Engineer: What surface does this 88-residue minibinder cover on its target, a nitroreductase family deazaflavin-dependent oxidoreductase from the Terrabacteria group?

Target: MGLGSKLRIGWLYTINHSLNRLTGRWARQGSEHFSIVRTVGRKSGKTFETPIIVRPIEGGFVCELTYGPEVNWYRNLVAANGGEIVHNGVTTKIVGLEPMTTAEGIAAFTPFQRRVLRMLKRTHFVKLIAA

Starting binder: EEERLRRLREMYEELEEMLEGYRREVEEEDGDESLLRLISLAASLVRQMRDNAGGNLKDMDAAGFVIVFILLEEIDRRRRRRRRRRRR

Co-folded model of the target and the binder:
């Protein structure tokens, strides 16, 4: 795991915890908005942990590719045909990847989230297939 | 790639516009200080993300966007609660 990613993951949990204390409701909802994907570096063989946006669906997860398919974490996931997802404290093995249309991908999100994703013109979605 | 960077910059601009709209709405209603602070936090994060958009895209992750997404949802939730309370 890279140092920068470890700090960002720690920061995410800290902010989520702080919002939970302020709102009383956020703790349950905050962990539903993101996951940590674990991948194996295709060159280094080292394990990396990366925050990603996902929503659970039947058979796996929908992932929105915020920075597109060229990012190293996604390329590592493709090269290994999988990895692990930690979502709501549960680790799930990913054994496949399947492209999704925008309509299919957005449907997995809450109404508010769908509105934001459409406003931001997000179009890159992938299904992470659970074992 | 230059096209992908342009698309990302447009996304950040839309987020900034959305947040500015929320800010004006709150200021016109009652200037709720707690809600304005949340909006300001989100706007600061979006600005940081935009300022860093020229960095190494291959190493980017969704950490910043996840936080902004969480804040937007909380801001929207508080807006809806305030509107319902005002309707009596």
């Amino acid at each position: 795991m890279g140092l920068g990613s470890k700090l960002r993951i720690g920061w995410l949990y800290t902010i989520n915890h702080s919002l939970n204390r302020l709102t009383g409701r956020w703790a349950r909802q905050g962990s539903e908005h993101f996951s940590i994907v674990r991948t194996v570096g295709r060159k280094s063989g080292k394990t990396f942990e990366t925050p990603i946006i996902v929503r659970p669906i039947e058979g796996g997860f929908v992932c929105e590719l915020t920075y597109g398919p060229e990012v190293n974490w996604y390329r590592n996931l493709v090269a290994a045909n999988g990895g692990e997802i930690v979502h709501n404290g549960v680790t799930t093995k990913i054994v496949g990847l399947e492209p999704m249309t925008t309509a299919e991908g957005i449907a997995a999100f809450t109404p508010f989230q769908r509105r934001v994703l459409r406003m931001l013109k997000r179009t890159h979605f992938v299904k992470l297939i659970a074992a | 790639e230059e096209e992908r960077l342009r698309r990302l910059r447009e996304m950040y601009e839309e987020l900034e516009e959305m947040l500015e709209g929320y800010r004006r709405e709150v200021e016109e209603e009652d200037g709720d200080e707690s809600l304005l602070r949340l909006i300001s936090l989100a706007a600061s994060l979006v600005r940081q993300m935009r300022d860093n958009a020229g960095g190494n895209l291959k190493d980017m992750d969704a950490a910043g966007f996840v936080i902004v997404f969480i804040l937007l949802e909380e801001i929207d939730r508080r807006r809806r609660r305030r509107r319902r309370r005002r309707r009596r």

Analyst: It covers a largely nonpolar stretch from target Phe112 to Leu120, the loop around Tyr67, and the strand from Thr50 to Ile52, mainly using its first and third helices. The structures and binding effects here, however plausible, are computed rather than measured.

Engineer: What does the first trial, E14L+R77E, do?

Analyst: It ranks higher and becomes the working design. Binder Leu14 lies against target Leu120 and Lys121, while binder Glu10 takes over Glu14's salt bridge to that lysine. R77E removes a positive charge near target Arg25. Added nonpolar contact or reduced repulsion could each explain the gain.

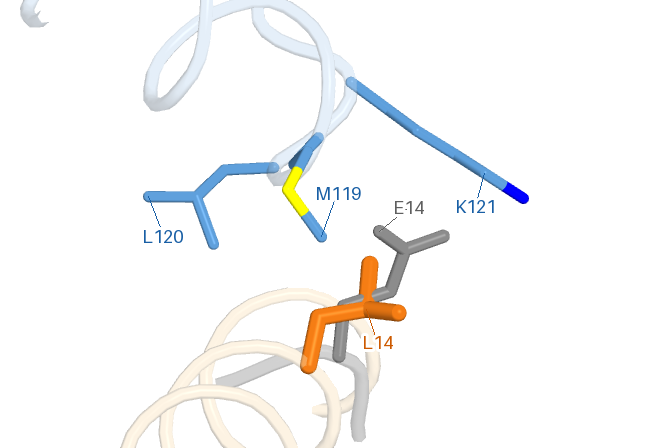
E14L beside target Met119, Leu120 and Lys121, with the old side chain gray, the new orange and the target's residues blue. In every panel, a dashed line is a polar contact in that particular model; only those that persist from model to model count as bonds in the text.

Engineer: And L8F+I70S on top of that?

Analyst: It is far less likely to bind, by the model, and is dropped. Binder Leu8 rests on target Tyr67, and binder Ile70 on target Trp26 and Phe34. The variant has no reliable placement, so crowding by phenylalanine and lost packing with serine are only possibilities.

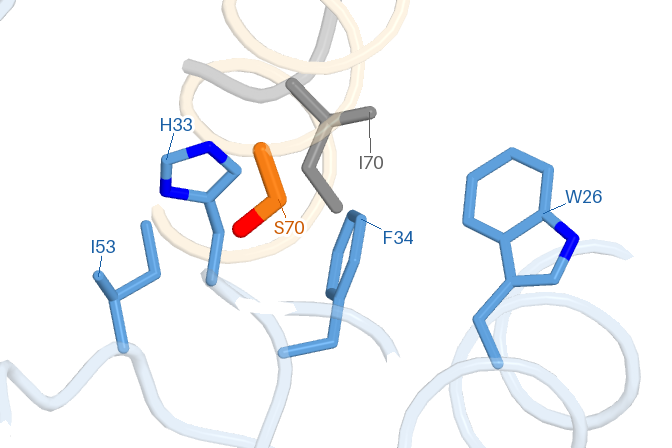
I70S near target Trp26, His33, Phe34 and Ile53.

Engineer: How about V66T+D76P?

Analyst: The predicted effect is strongly negative, leaving no convincing complex. Binder Val66 sits among target Phe34, Pro51, Ile52 and Ile53, where threonine's hydroxyl may lack a partner. Binder Asp76 touches target Phe112 from the third helix, which proline could distort.

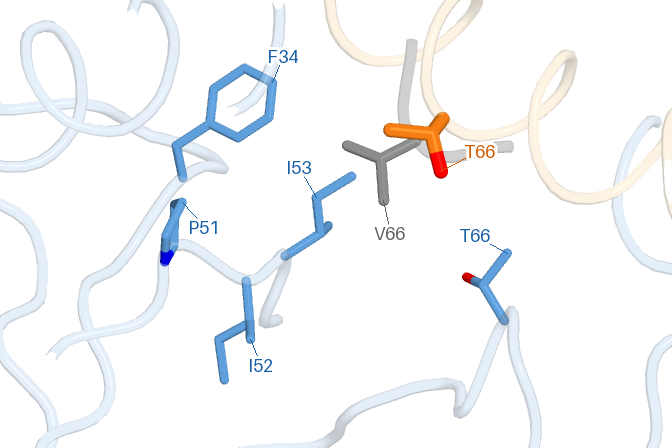
V66T among target Phe34, Pro51, Ile52 and Ile53.

Engineer: What comes of G21N+E28A?

Analyst: It ranks about the same, and the working design stays. Both positions are in the binder's first helix, and neither holds a lasting target contact before or after.

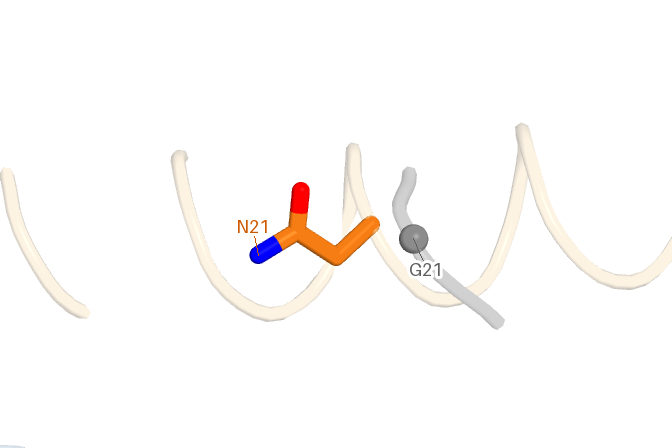
G21N, with no target residue close enough to draw.

Engineer: Where does Y22I+A62V land?

Analyst: It is expected to be a stronger binder and is carried forward. Binder Ala62 touches target Tyr67; valine also reaches target Thr50, plausibly filling spare room. Y22I gives up a glancing contact with target Phe112, while binder Met18 gains target Val116 and Leu120. Neither substitution can be credited alone.

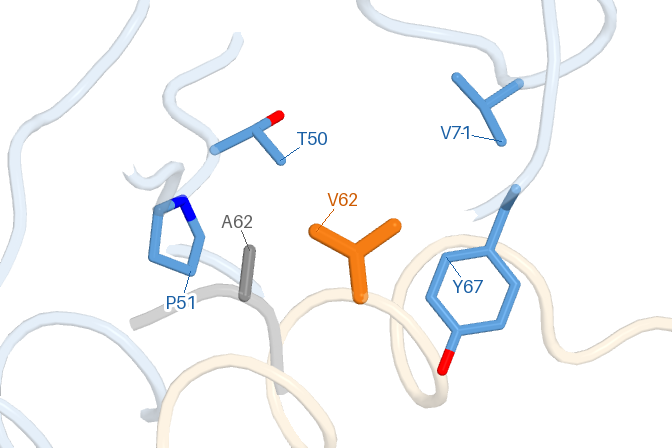
A62V beside target Thr50, Pro51, Tyr67 and Val71.

Engineer: What happens with V62L+R78D?

Analyst: It ranks far lower, so valine stays. Binder Leu62 still meets target Thr50 and Tyr67, but binder Phe65 loses that tyrosine, suggesting that the longer side chain disturbs nearby packing. R78D also reverses a charge and removes a faint contact with target Leu22.

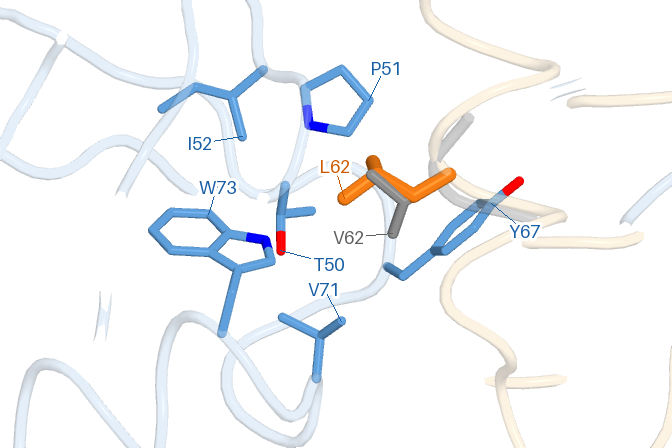
V62L near target Thr50, Tyr67 and Trp73.

Engineer: And the F65T+D76L trial?

Analyst: It is predicted to be very harmful. Binder Phe65 spans target Thr66, Tyr67 and Leu120, whereas threonine reaches only Leu120. Binder position 76 loses target Phe112, and the binder sits differently. A small polar side chain probably cannot replace the ring's broad surface, though both changes may matter.

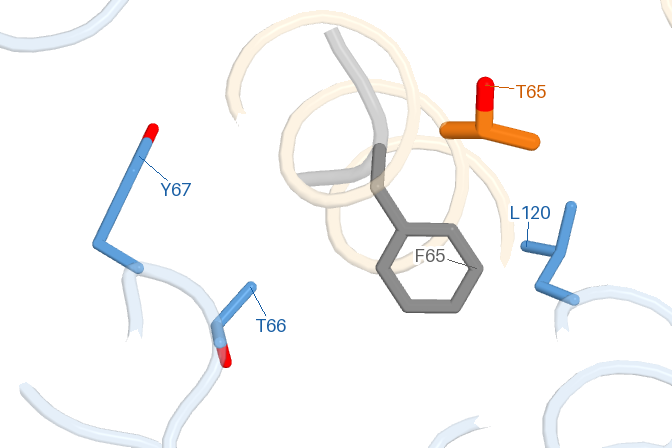
F65T beside target Thr66, Tyr67 and Leu120.

Engineer: How does L72M+E77Y fare?

Analyst: A much weaker binder is expected. In the working design, binder Leu72 meets target Phe112, and binder Glu77 now lies against target Arg25. Methionine is more flexible and tyrosine removes a complementary charge, but without a dependable structure the cause stays open.

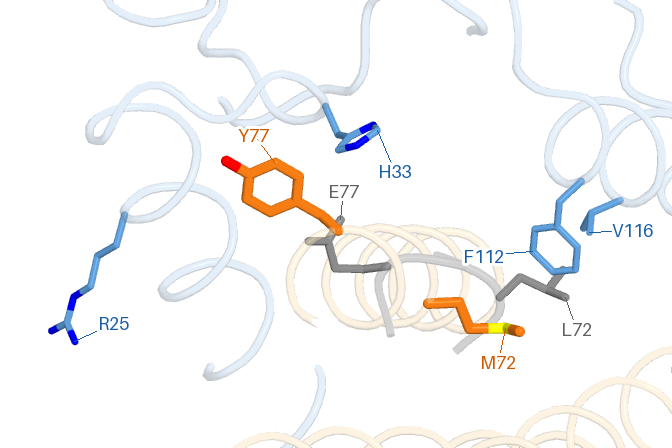
L72M+E77Y with target Arg25, His33, Phe112 and Val116.

Engineer: What about R7S+L72Y?

Analyst: That ranks far lower too, and the model cannot place it reliably. Binder Arg7 only grazes target Arg122, so suspicion falls more on replacing binder Leu72, against target Phe112, with a bulkier, more polar ring. The pair does not isolate that.

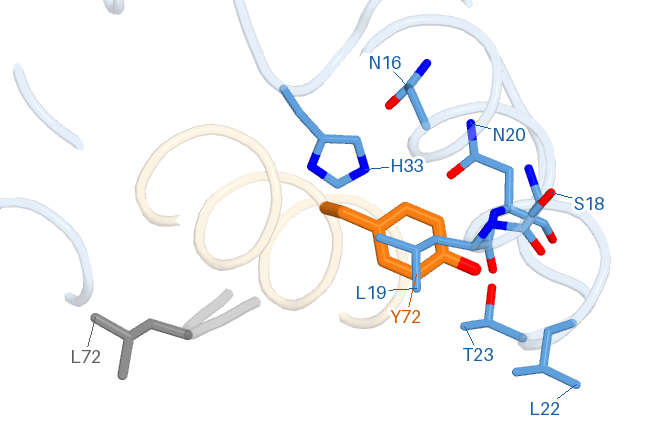
L72Y laid onto the earlier design's pose, near target Leu19, Leu22, Thr23 and His33.

Engineer: What does E73R+E74K do?

Analyst: By the model, it makes binding far less likely, with no settled arrangement. Binder Glu73 touches target Phe112 and hydrogen-bonds to target Gln113, while binder Glu74 touches target Leu19. Reversing both charges could break that bond and bring repulsion from nearby target arginines.

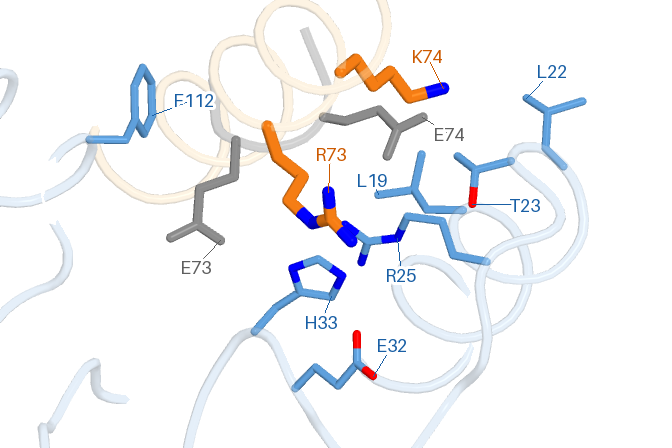
E73R+E74K laid onto the earlier design's pose, near target Leu19, Arg25, His33 and Phe112.

Engineer: And R7M+M11K, in the first helix?

Analyst: The predicted effect is sharply negative, and the binder's position becomes uncertain. Binder Met11 nestles against target Thr66, Leu120 and Arg122. Lysine would put positive charge beside that arginine, plausibly costing more than altering binder Arg7's marginal contact with it.

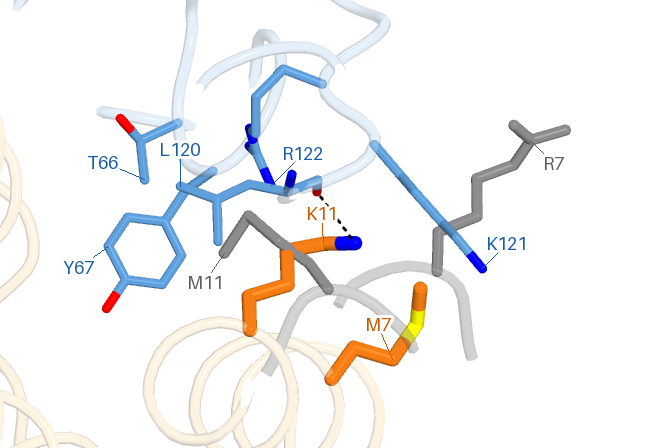
R7M+M11K near target Thr66, Leu120 and Arg122.

Engineer: How does M11E+A63G compare?

Analyst: It ranks far below the working design. Binder Glu11 keeps target Leu120 and forms a salt bridge with target Arg122, but loses Thr66. Binder Leu14 and Met18 both lose target Leu120. Meanwhile, A63G removes a contact with target Arg8, and glycine may loosen the helix.

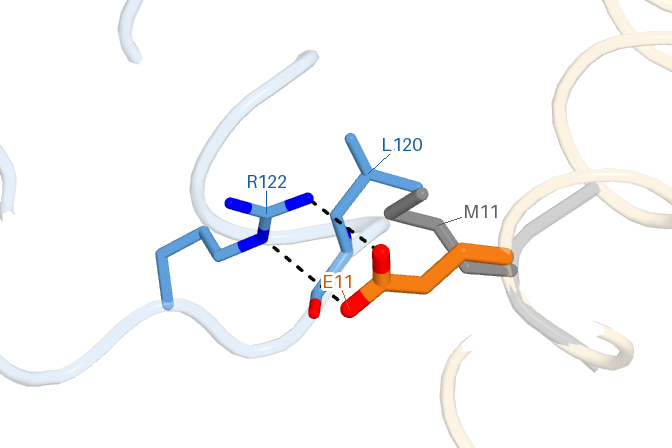
M11E beside target Leu120 and Arg122, with the old binder laid onto the new pose.

Engineer: What is the effect of L15I+M18D?

Analyst: The pair is predicted to be very harmful, and no trustworthy complex emerges. Binder Leu15 rests on target Leu120, and binder Met18 on target Val116, Met119 and Leu120. Aspartate would bring a charge onto that nonpolar patch, probably the larger cost, though isoleucine may also suit the helix less well.

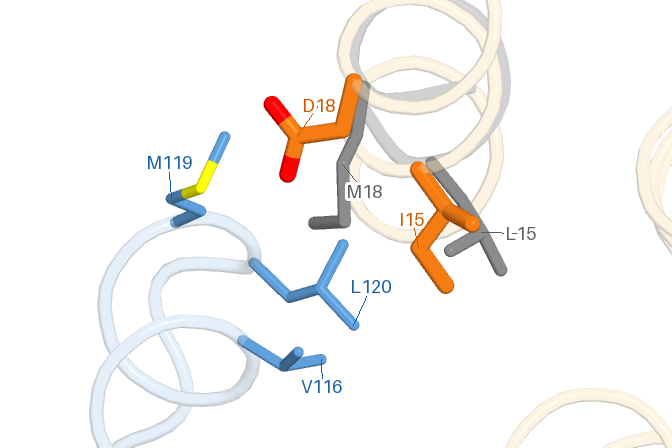
L15I+M18D laid onto the earlier design's pose, near target Val116, Met119 and Leu120.

Engineer: What about M11E+N56D?

Analyst: It too is expected to be a much weaker binder. Binder Glu11 again forms a salt bridge to target Arg122, but loses target Thr66 and Leu120 as the binder shifts. Binder loop position 56 has no lasting contact either way. Together, the trials at position 11 suggest that it needs nonpolar packing more than either charge.

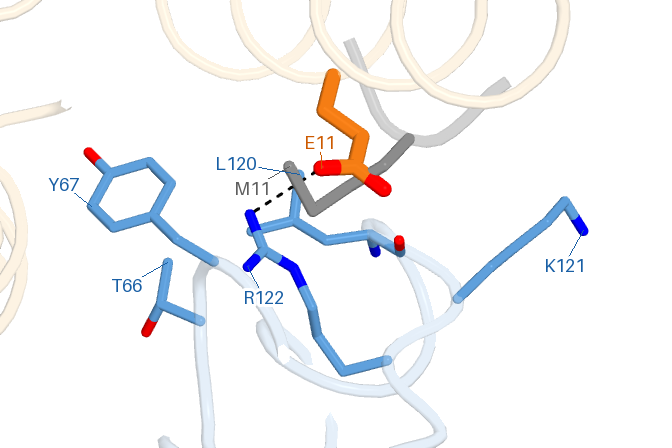
M11E near target Thr66, Leu120 and Arg122.

Engineer: What follows from L57I+R88Q?

Analyst: The pair is predicted to be helpful and joins the working design. Binder Leu57, in a loop, has no persistent target contact, whereas isoleucine reaches target Tyr67. Its different branching may suit that ring. Binder position 88 stays off the target, although its contribution cannot be excluded.

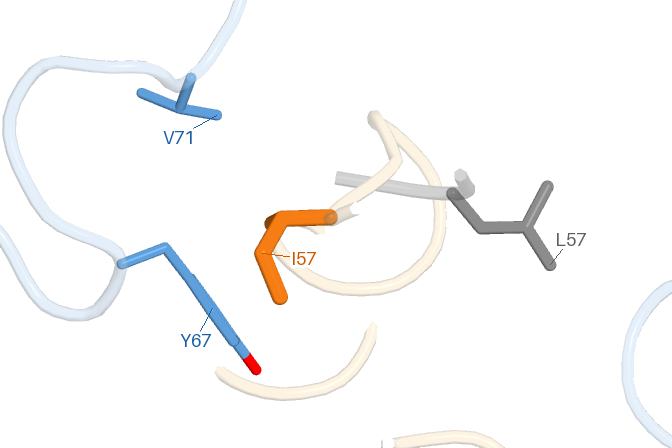
L57I beside target Tyr67 and Val71, with the old binder laid onto the new pose.

Engineer: And V62K+F69Y?

Analyst: It is much less likely to bind, by the model, and is set aside. Binder Val62 now contacts target Thr50, Tyr67 and Trp73; lysine retains only Tyr67. Binder Tyr69 keeps phenylalanine's contacts with target Ile53 and Val116 but loses Gln113. Both substitutions add polar groups where burial may be costly.

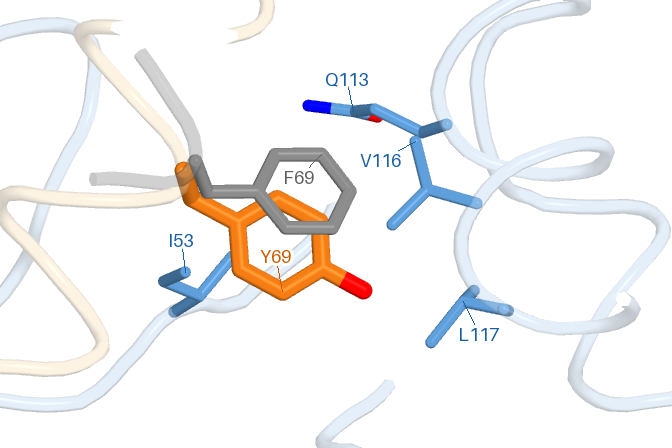
F69Y among target Ile53, Gln113, Val116 and Leu117.

Engineer: What is the result of Y12L+N52L?

Analyst: It ranks far lower. Binder Tyr12 hydrogen-bonds to target Tyr67, which leucine's side chain cannot do, and the contact disappears. Binder position 52, in the second helix, engages the target in neither form, so the lost bond is the likelier explanation.

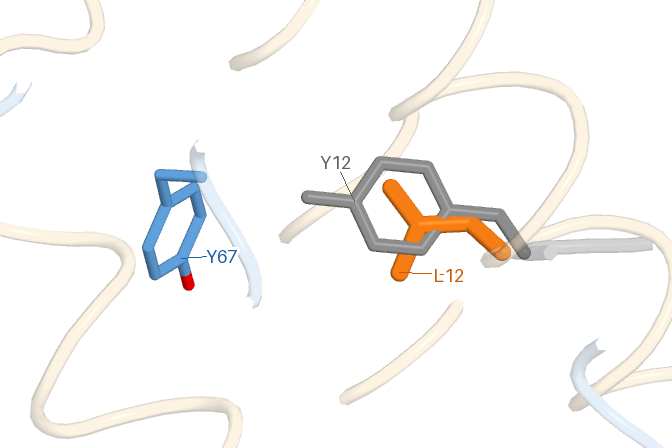
Y12L beside target Tyr67.

Engineer: How does V46A+Q48R turn out?

Analyst: It is predicted to be harmless, ranking about level, and is not kept. Neither second-helix position holds the target before or after. Contacts appear elsewhere, including binder Ile70 with target Ile53, without a clear benefit.

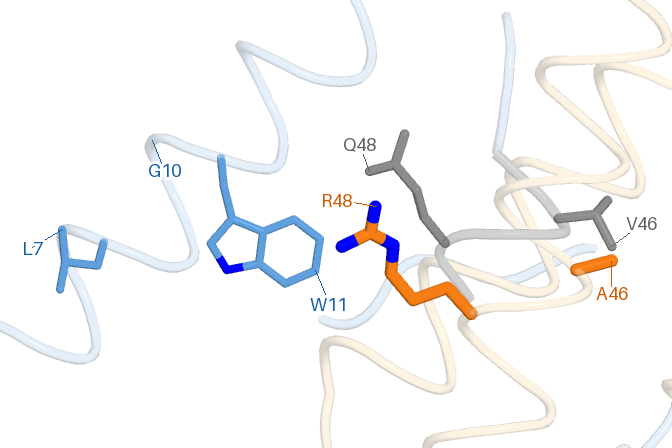
V46A+Q48R near target Leu7, Gly10 and Trp11.

Engineer: Which design is best overall?

Analyst: The one carrying E14L+Y22I+L57I+A62V+R77E+R88Q, which ranks far higher than the start and has a confidently predicted interface.

Final binder: EEERLRRLREMYELLEEMLEGIRREVEEEDGDESLLRLISLAASLVRQMRDNAGGNIKDMDVAGFVIVFILLEEIDERRRRRRRRRRQ

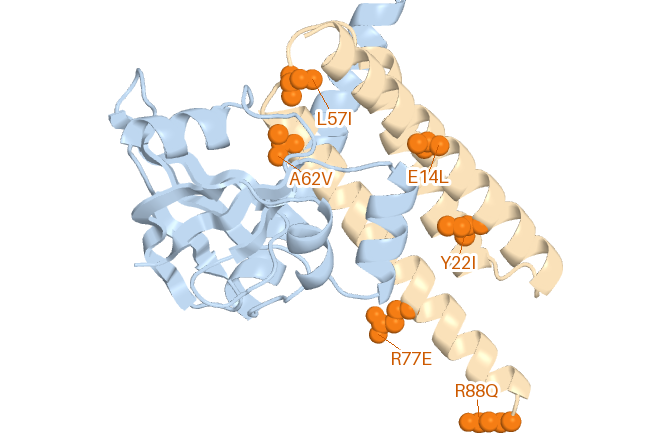
The final complex, with the target pale blue, the binder pale orange and side chains differing from the start as orange spheres.

Engineer: What does this target want from a binder?

Analyst: The predictions favor nonpolar binder side chains around target Leu120, supplied by Met11, Leu14, Leu15 and Met18. Around target Tyr67, they favor binder Leu8, Ile57, a compact Val62, an aromatic Phe65 and a hydrogen-bonding Tyr12. Binder Val66, Phe69 and Ile70 cover the hydrophobic patch around target Phe34 and Ile53. Binder Leu72 and Asp76 meet target Phe112, while binder Glu73 hydrogen-bonds to target His33 and Gln113.

Because substitutions come in pairs, individual preferences remain inferences. On the binder, the predictions disfavor charge at position 11, longer side chains at 62, polar replacements along the nonpolar face, positive charge at 73 and 74, and proline or glycine within the third helix. A new salt bridge does not appear to repay lost packing.